Reshaping a minibinder for a SnoaL-like domain

An arginine stood on a loop of the target, a positive charge in a site otherwise rich in glycine, alanine and oily side chains. The target was a SnoaL-like domain-containing protein from Actinomycetes, and its partner was a 64-residue minibinder. Every structure and outcome here was computed, and none came from an assay.

The target sequence: MALTHQDRIDITDLVNGHGHLVDGGELDRLDELFTPDVTYDLHDFGRGELVGIAALRAAVEGAAGPVGHHVTNIVITEVDGASAAVRSKGIGVNADGTAGSVTYQDTVTHGPDGWRIIHRKVIGRRKPGPREVLERFGYSISDFSISIL

The starting binder: MSERRGRRRRTTYEVQIESVEPALKIIKEFPDYSNENFRILRKKDDDGLGLYLKIIDEEPDFIF

The two are predicted to dock like this:
């Protein structure tokens, strides 16, 4: 069964809502965008994945990131009556005026309360980081650490 | 909310190298990094002093 016109409008609103909630500090409303069991795939950034909305909310709250999150180029490409694939571009505007870009690869699902993101993969649109470079040079990365300054 | 958004995360990577030449090739892959993002150091390991390249990566967190 194909998506309706209203489904496409609702999915577009869903994906567009992300930056409003994050930029507005409305992190208690992230369950309006994501399922309780969402998977947030950050493997492209070397951070594995976050499972569940509580983990996602905590990670977003702790992050030092852009002051503006914008979504563009929304393409809805796979459907049955209850799910779709959504690809979009994320543009992050930093406080100093610089900008970054990512690609979001989303799976959205229709539940009792409407459409929600159940899986999001974030793909960096930047040069390879140290892990990827070191692995390309043949090194195995077993010694790394994360610190908060 | 605002206080926590100001925090920086730093990820440090460390690999054993046989000489300085491989490290220089690796450093060329990061033209936007400064000399302060790299350390070449000697450390004791099971076979005596080893030579290591350390890369210090500061995270801009556009991942959400």
């Amino acid at each position: 069964m194909a998506l309706t016109h209203q489904d496409r409008i609702d999915i577009t609103d869903l994906v567009n809502g992300h930056g409003h909630l994050v930029d507005g500090g409305e992190l208690d409303r992230l369950d309006e965008l994501f399922t309780p069991d969402v998977t947030y795939d950050l493997h492209d950034f070397g951070r594995g994945e976050l499972v569940g909305i509580a983990a996602l909310r905590a990670a977003v709250e702790g992050a030092a990131g852009p002051v503006g999150h914008h979504v563009t180029n929304i393409v809805i490409t796979e459907v049955d009556g209850a799910s779709a694939a959504v690809r979009s571009k994320g543009i992050g505007v930093n406080a100093d005026g610089t900008a970054g870009s990512v690609t979001y690869q989303d799976t959205v699902t229709h539940g009792p309360d409407g459409w929600r993101i159940i899986h999001r993969k974030v793909i960096g649109r930047r040069k390879p980081g140290p892990r990827e470079v070191l692995e390309r040079f043949g090194y195995s990365i077993s010694d790394f650490s994360i610190s908060i300054l | 909310m605002s206080e926590r958004r100001g925090r920086r995360r730093r990820t440090t990577y460390e690999v054993q190298i046989e000489s300085v030449e491989p490290a220089l090739k690796i450093i060329k892959e990061f033209p936007d990094y400064s000399n302060e993002n790299f350390r070449i150091l000697r450390k004791k390991d099971d076979d005596g002093l080893g030579l290591y390249l350390k890369i210090i990566d500061e995270e801009p967190d556009f991942i959400f």

In the starting model, the binder's first strand paired with the target's tail, its helix leaned on the target's Leu134 and Phe137, and its own tail reached into a pocket near the target's Tyr40. Each round made a few swaps in the parent sequence, meaning the best design so far, and was judged against it. Swaps always name binder positions.

Round one tried R5D, K25E and F64Y. The binder's Arg5 grazed the target's Ala64, its Lys25 lay on Phe137, and its Phe64 sat among the target's Tyr40, Leu42 and Val60. For this variant, the predicted strength of binding persisted, and the parent stayed. Asp5 made no steady contact, Glu25 still lay on Phe137, and Tyr64 moved to the target's Phe45, Pro66, Gly92, Gly100 and Val102, apparently trading one greasy surface for another.

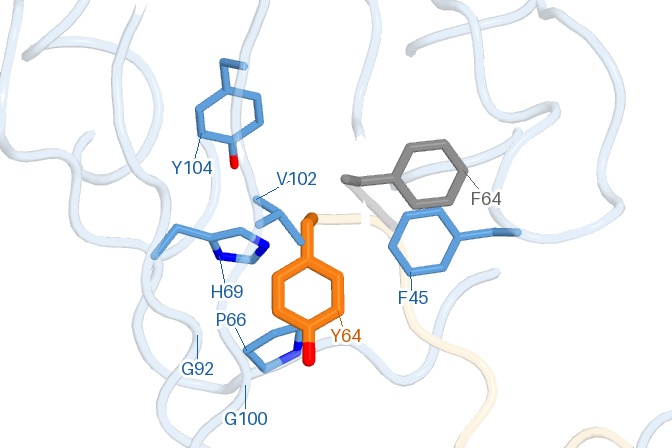
F64Y near the target's Phe45, Pro66 and Val102, with the old side chain gray, the new one orange and target residues blue. The close-ups each come from a single predicted structure, whose polar contacts are dashed; the text counts only contacts that most of the models share.

Round two brought G6A, R8K and I17R. The binder's Gly6 brushed the target's Ala64, Arg8 paired its backbone with the target's Leu149, and Ile17 rested on the target's Tyr139. Under these swaps, modelled affinity moved downward. The variant had no reliable placement, leaving the cause open, though arginine may have been a poor substitute for an oily contact.

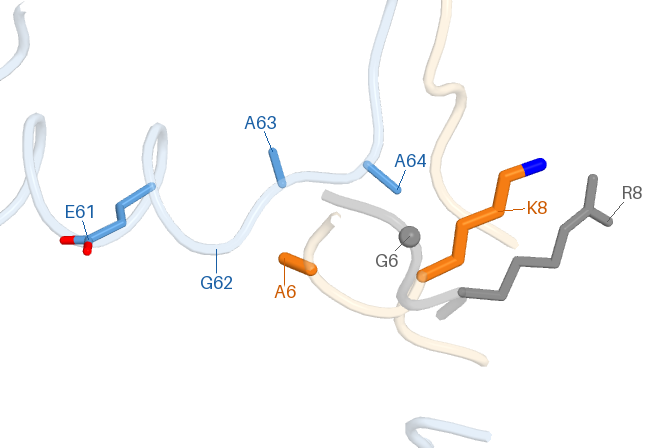
R8K and G6A laid onto the earlier pose, beside the target's Glu61 through Ala64.

Round three combined V15M, Q16W and F30V. The binder's Val15 touched the target's Leu134 and Tyr139, Gln16 skimmed that tyrosine, and Phe30 covered the target's Gly129, Pro130 and Val133. The predicted effect was unfavorable. No convincing complex emerged. Methionine may have crowded a snug spot, or valine may have been too short to replace the ring.

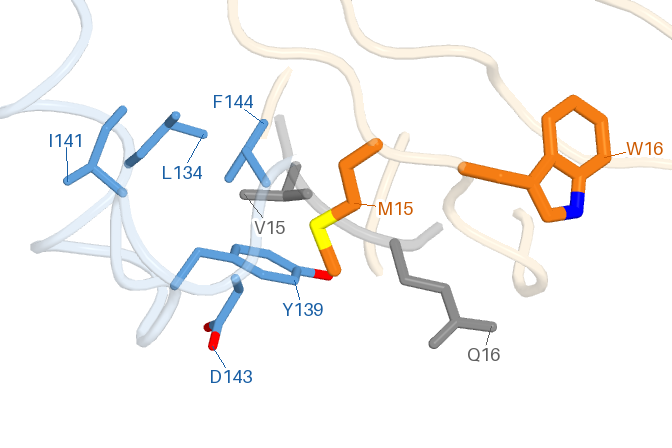
V15M and Q16W with the target's Leu134, Tyr139 and Ile141.

Round four looked at F62Y with F64Y. The binder's Phe62 lay against the target's Pro66, Gly92, Gly100 and Val102, while Phe64 sat by the target's Tyr40 and Leu42. The predicted call was enhanced binding, and the pair entered the parent sequence.

Tyr64 took over much of Phe62's old surface, its backbone hydrogen bonding to the target's Tyr40 and Tyr104. Tyr62 moved to the target's Ala64, Gly65, Pro66 and Asn94, and the binder's Ile63 gained a backbone bond to the target's His69. F64Y had brought no gain in round one's company, so the benefit may have come from the rings rearranging together, with a hydroxyl suiting the more polar spot by Asn94.

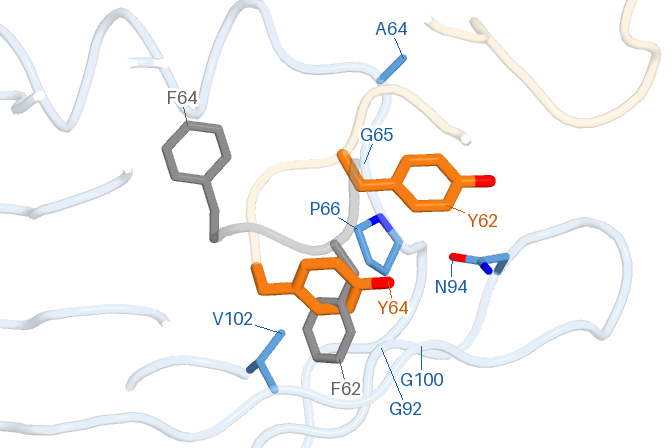
F64Y and F62Y among the target's Pro66, Gly92, Asn94 and Val102.

Round five tested R10A and I55V. The binder's Arg10 paired with the backbone of the target's Ser147 and leaned on Leu149, while Ile55 touched the target's Pro130 and Leu134. The takeaway was that predicted binding deteriorated sharply. The binder found no dependable position. Both swaps shortened side chains, so lost packing was a plausible cause.

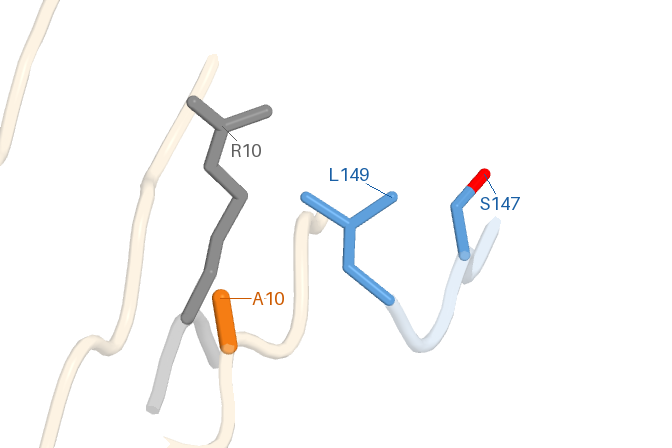
R10A beside the target's Ser147 and Leu149.

Round six made E14D, K25H and F30K. The binder's Glu14 had started out backbone-paired with the target's Asp143, Lys25 on the target's Phe137, and Phe30 over the target's Pro130 and Val133. Binding-wise, the variant was predicted to be badly impaired. Its placement was uncertain, but a charged lysine on that nonpolar patch was one reasonable suspect.

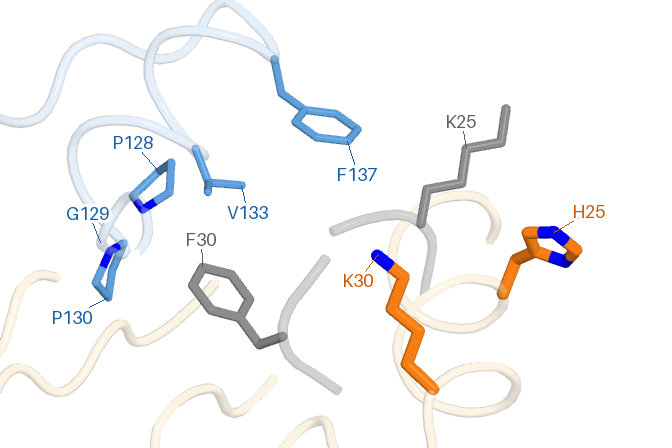
F30K and K25H laid onto the earlier pose, near the target's Pro130, Val133 and Phe137.

Round seven paired T12I with F30L. The binder's Thr12 bonded to the backbone of the target's Ser145, and Phe30 covered the target's Gly129, Pro130 and Val133. For this variant, the computed strength of binding grew, and both swaps were kept. Leu30 held the same patch, perhaps because leucine offered oiliness with enough reach. Ile12 paired with and packed against the target's Phe144, while strand bonds to the target's Ser147 and Leu149 dropped out. Neither swap could be credited alone.

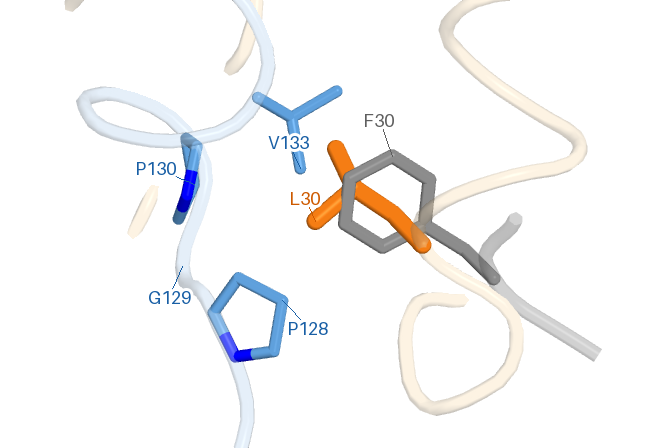
F30L against the target's Gly129, Pro130 and Val133.

Round eight tried E3V, R4L and V15A. The binder's Glu3 had no steady partner, Arg4 grazed the target's Gly62 and Ala64, and Val15 nestled among the target's Leu134, Tyr139 and Ile141. Under these swaps, predicted affinity moved steeply downward. No trustworthy pose appeared. Val15 had the most to lose, and alanine may have left a hollow there.

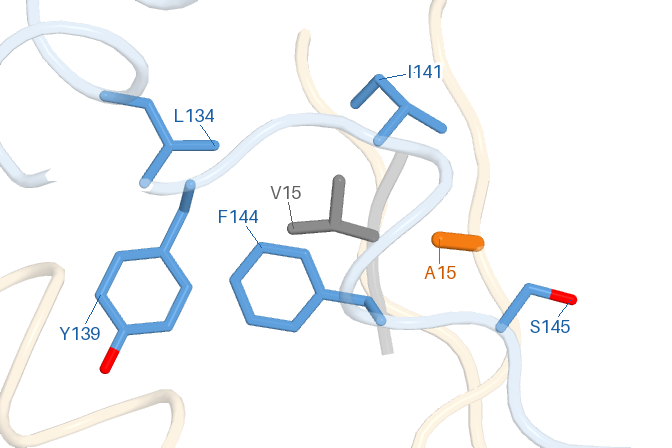
V15A among the target's Leu134, Tyr139 and Ile141.

Round nine brought R7K, R9I and D61N. The binder's Arg7 only skimmed the target. Its Arg9 crowded the like-charged Arg47 of the target, with which its Asp61 formed a salt bridge. The modelled effect was favorable, and all three joined the parent sequence.

Ile9 packed against Arg47, Asn61 hydrogen bonded to it, and Lys7 paired with the backbone of the target's Ile148. An arginine has a hydrocarbon stem as well as a charged tip, and the new residues could serve both. Relief of repulsion may have outweighed the lost salt bridge.

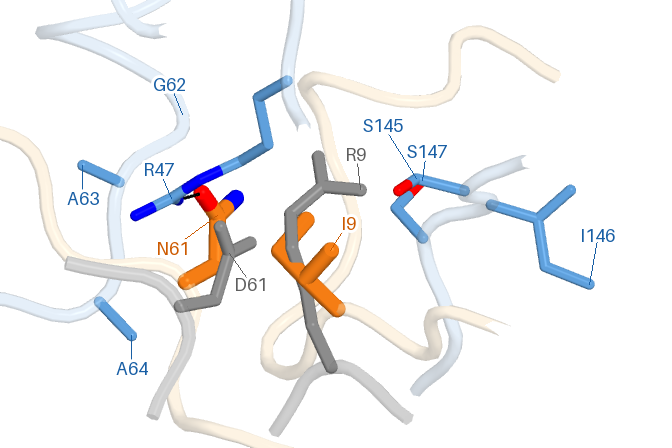
D61N and R9I around the target's Arg47, Ala64 and Ile146.

Round ten looked at R8W, I12Q and P22F. The binder's Arg8 and Ile12 paired with and packed on the target's Ile148 and Phe144, respectively, while Pro22 hardly reached the target's Tyr139. The predicted call was enhanced binding, and the three were carried forward.

Phe22 lay against the target's Phe137 and Tyr139. Trp8 and Gln12 paired with the target's Leu149 and Ser145, restoring the starting alignment of the strands, and the binder's Gln16 gained a backbone bond to Tyr139. The added aromatic packing was an appealing explanation, though it was not tested alone.

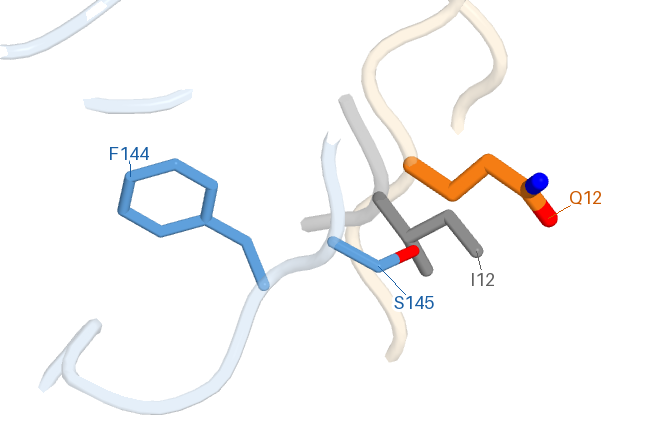
I12Q beside the target's Phe144 and Ser145.

Round eleven combined K7Y and Y62M. The binder's Lys7 now only brushed the target's Ala64 and Leu149, while Tyr62 lay along the target's Ala64, Gly65, Pro66 and Asn94. The takeaway was that computed binding deteriorated greatly. The pose shifted, with Tyr7 reaching the target's Asn94 and Asp96 and Met62 entering the space by Gly92 and Val102. The binder's Asn61 lost its bonds to the target's Arg47 and Gly62, suggesting a disrupted tail arrangement.

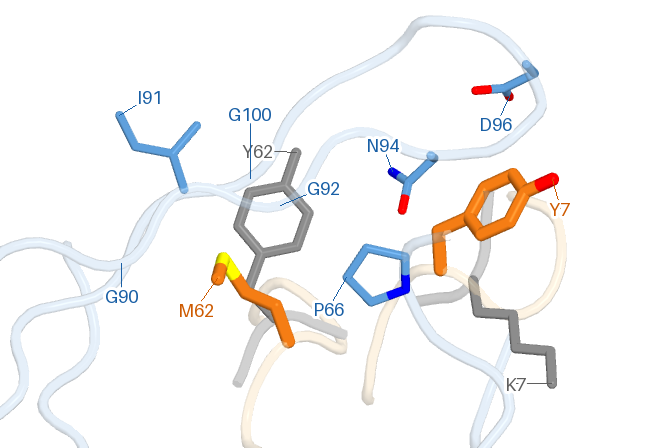
Y62M and K7Y near the target's Pro66, Gly92, Asn94 and Asp96, with the old binder laid onto the new pose.

Round twelve tested K7R and Q12T. The binder's Lys7 made only glancing contact, and Gln12 paired with the target's Ser145. Binding-wise, the variant was predicted to be essentially unchanged, so the parent stayed. Thr12 kept the same bond, and Arg7 touched the target's Ala64 and paired with Leu149. Such bonds use backbone atoms, which probably explained the tolerance.

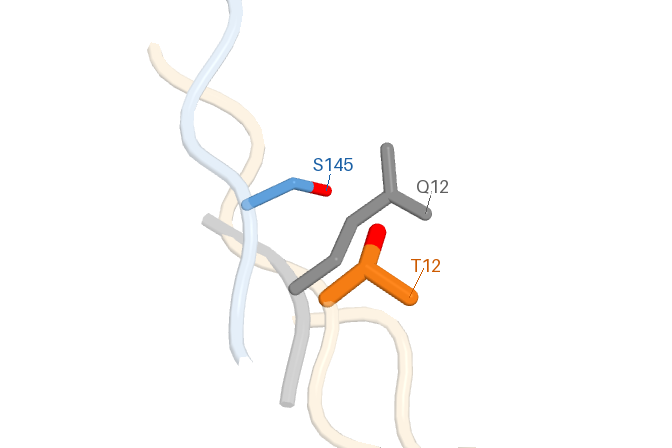
Q12T next to the target's Ser145.

Round thirteen made K44L, Y52F and Y62E. The binder's Lys44 and Tyr52 had no steady target contact, while Tyr62 spanned the target's Ala64 through Pro66 and Asn94. For this variant, the predicted strength of binding shrank dramatically. Glu62 lost Ala64 and Asn94, and the strand pairing slid by two residues. Losing the broad ring may have mattered, although the other swaps could have disturbed the binder's fold.

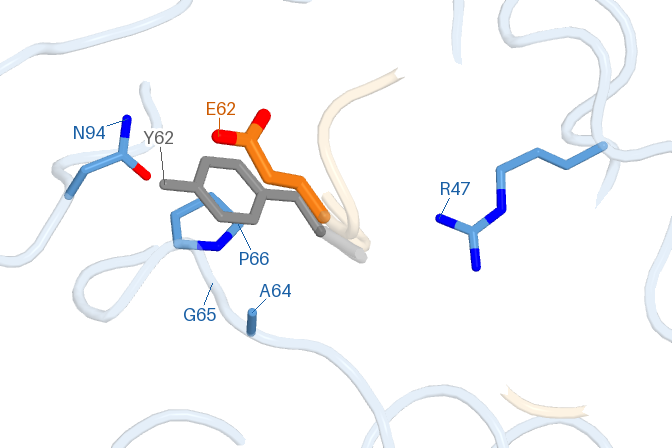
Y62E with the target's Arg47, Gly65, Pro66 and Asn94.

Round fourteen tried I9Q, E59W and I63L. The binder's Ile9 packed on the target's Arg47, Glu59 formed a salt bridge with the target's Arg125, and Ile63 touched the target's Ala59 and Ala63. Under these swaps, modelled affinity moved far downward. No credible pose remained to explain it, though tryptophan could not have kept the salt bridge.

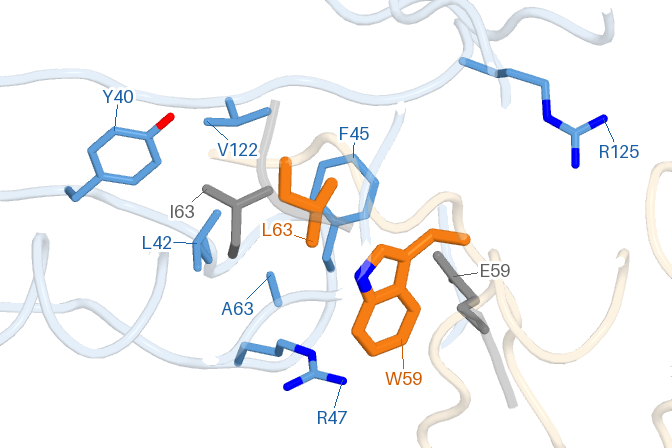
I63L and E59W near the target's Tyr40, Ala63 and Arg125.

Round fifteen brought I9R, Q12I and I63V. The binder's Ile9 lay on the target's Arg47, Gln12 paired with the target's Ser145, and Ile63 sat on the target's Ala59 and Ala63. The predicted effect was unfavorable. Val63 preserved its predecessor's contacts, but Arg9 again put positive charge beside Arg47, the binder's Asn61 lost its bond to that arginine, and Ile12 slid to the target's Ser147. Repulsion was a likely contributor, consistent with round nine.

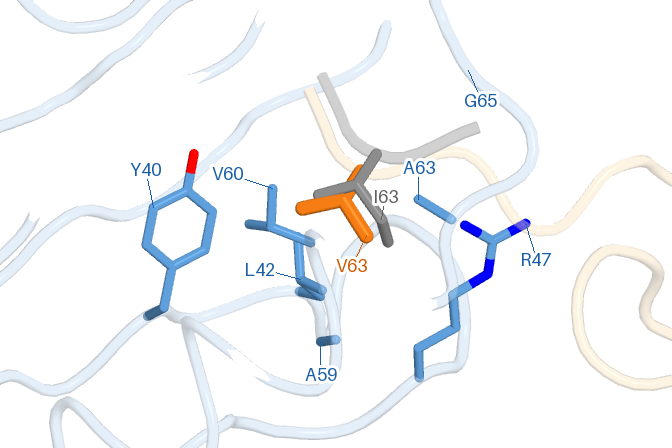
I63V among the target's Ala59, Val60, Ala63 and Gly65.

Round sixteen looked at I9F, Y13F and I26K. The binder's Ile9 touched the target's Arg47, Tyr13 nestled among the target's Pro130, Arg131, Leu134, Ile141 and Phe144, and Ile26 covered the target's Leu134 and Phe137. The predicted call was greatly reduced binding. Phe9 added contacts with the target's Ile146 and Ile148, but Phe13 lost Pro130, Lys26 lost Leu134, and the binder's Phe22 and Lys25 left Phe137. A charge in this oily cluster may have loosened the helix.

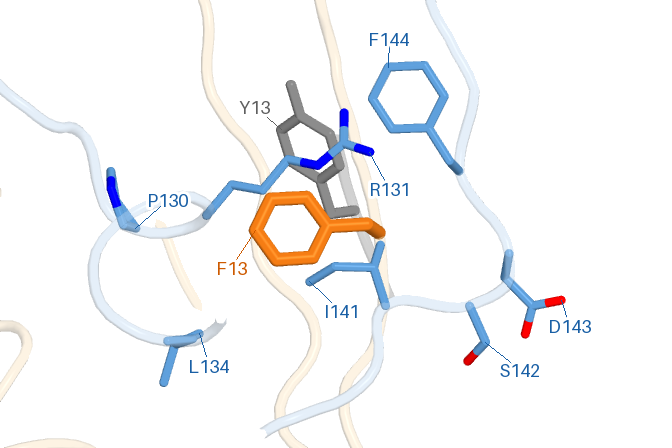
Y13F among the target's Pro130, Arg131, Leu134 and Phe144.

Round seventeen paired I26V with Y62Q. The binder's Ile26 rested on the target's Leu134 and Phe137, and Tyr62 on the target's Ala64 through Pro66 and Asn94. The takeaway was that predicted binding deteriorated. Val26 kept both partners, while Gln62 hydrogen bonded to Asn94 but lost Ala64, and the strands slipped again. That polar bond apparently could not offset the smaller packing surfaces.

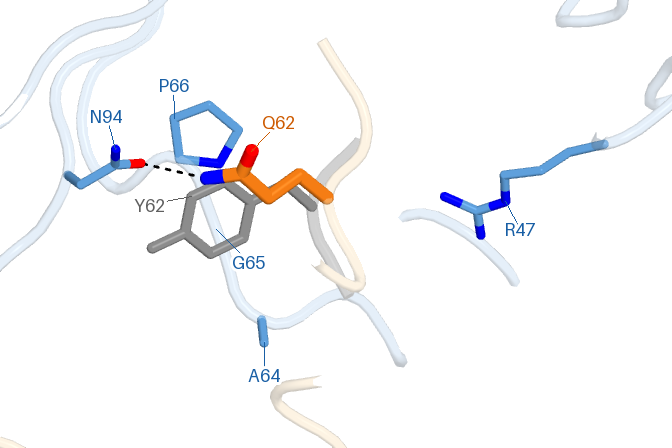
Y62Q beside the target's Gly65, Pro66 and Asn94.

Round eighteen combined Y13V and Y64N. The binder's Tyr13 filled the niche by the target's Leu134 and Phe144, and Tyr64 packed among the target's Phe45, Pro66 and Val102. Binding-wise, the variant was predicted to be severely impaired. It had no well-defined position, plausibly because two large anchoring rings had gone at once.

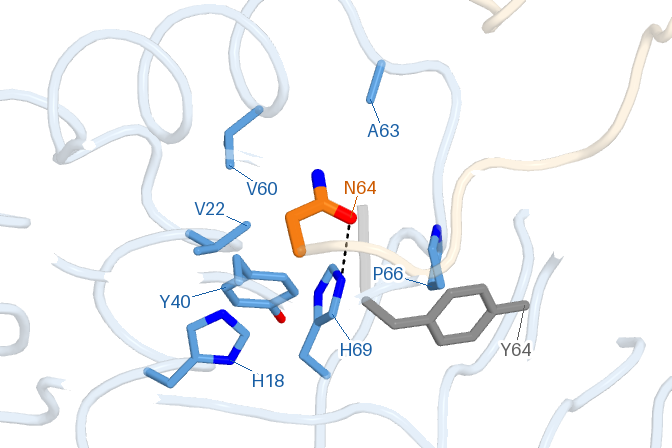
Y64N near the target's His18, Tyr40, Pro66 and His69.

The best design was the parent from round ten, carrying R7K, R8W, R9I, T12Q, P22F, F30L, D61N, F62Y and F64Y. It was predicted to bind far better than the start, with a confidently modelled interface.

Its sequence: MSERRGKWIRTQYEVQIESVEFALKIIKELPDYSNENFRILRKKDDDGLGLYLKIIDEEPNYIY

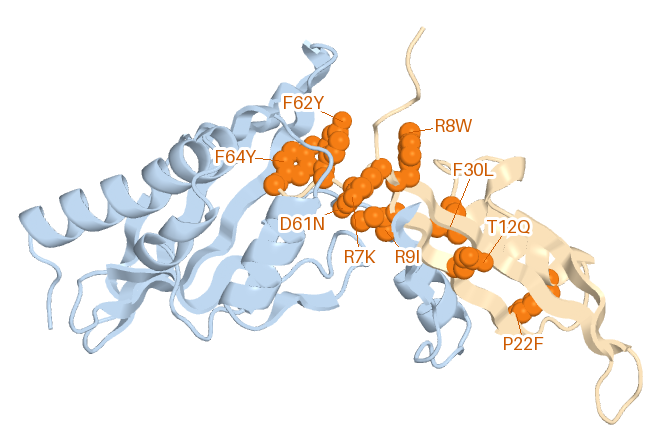
The whole final complex, with the target pale blue, the binder pale orange and side chains that differ from the start as orange spheres.

The predictions favored a binder that held three regions of this target. Along the target's Ser145 to Leu149, they favored strand pairing through binder positions 8, 10 and 12, with some freedom of side chain at 12. On the target's Pro130, Val133, Leu134, Phe137 and Tyr139, they favored a well-filled hydrophobic face, with aromatics at binder positions 13 and 22 and aliphatic side chains at 15, 26, 30 and 55. In the pocket, they favored binder tyrosines at 62 and 64 flanking Ile63, with the tail's backbone bonding to the target's Tyr40, His69 and Tyr104.

Around the target's Arg47, the preferred binder residues were a hydrophobic Ile9 and a neutral, polar Asn61, while the binder's Glu59 supplied a countercharge for the target's Arg125. Since swaps always came in groups, the cautions were inferences too. The predictions argued against positive charge beside Arg47, lysine at binder positions 26 or 30, smaller side chains in the hydrophobic face, and giving up the aromatic rings in the binder's tail.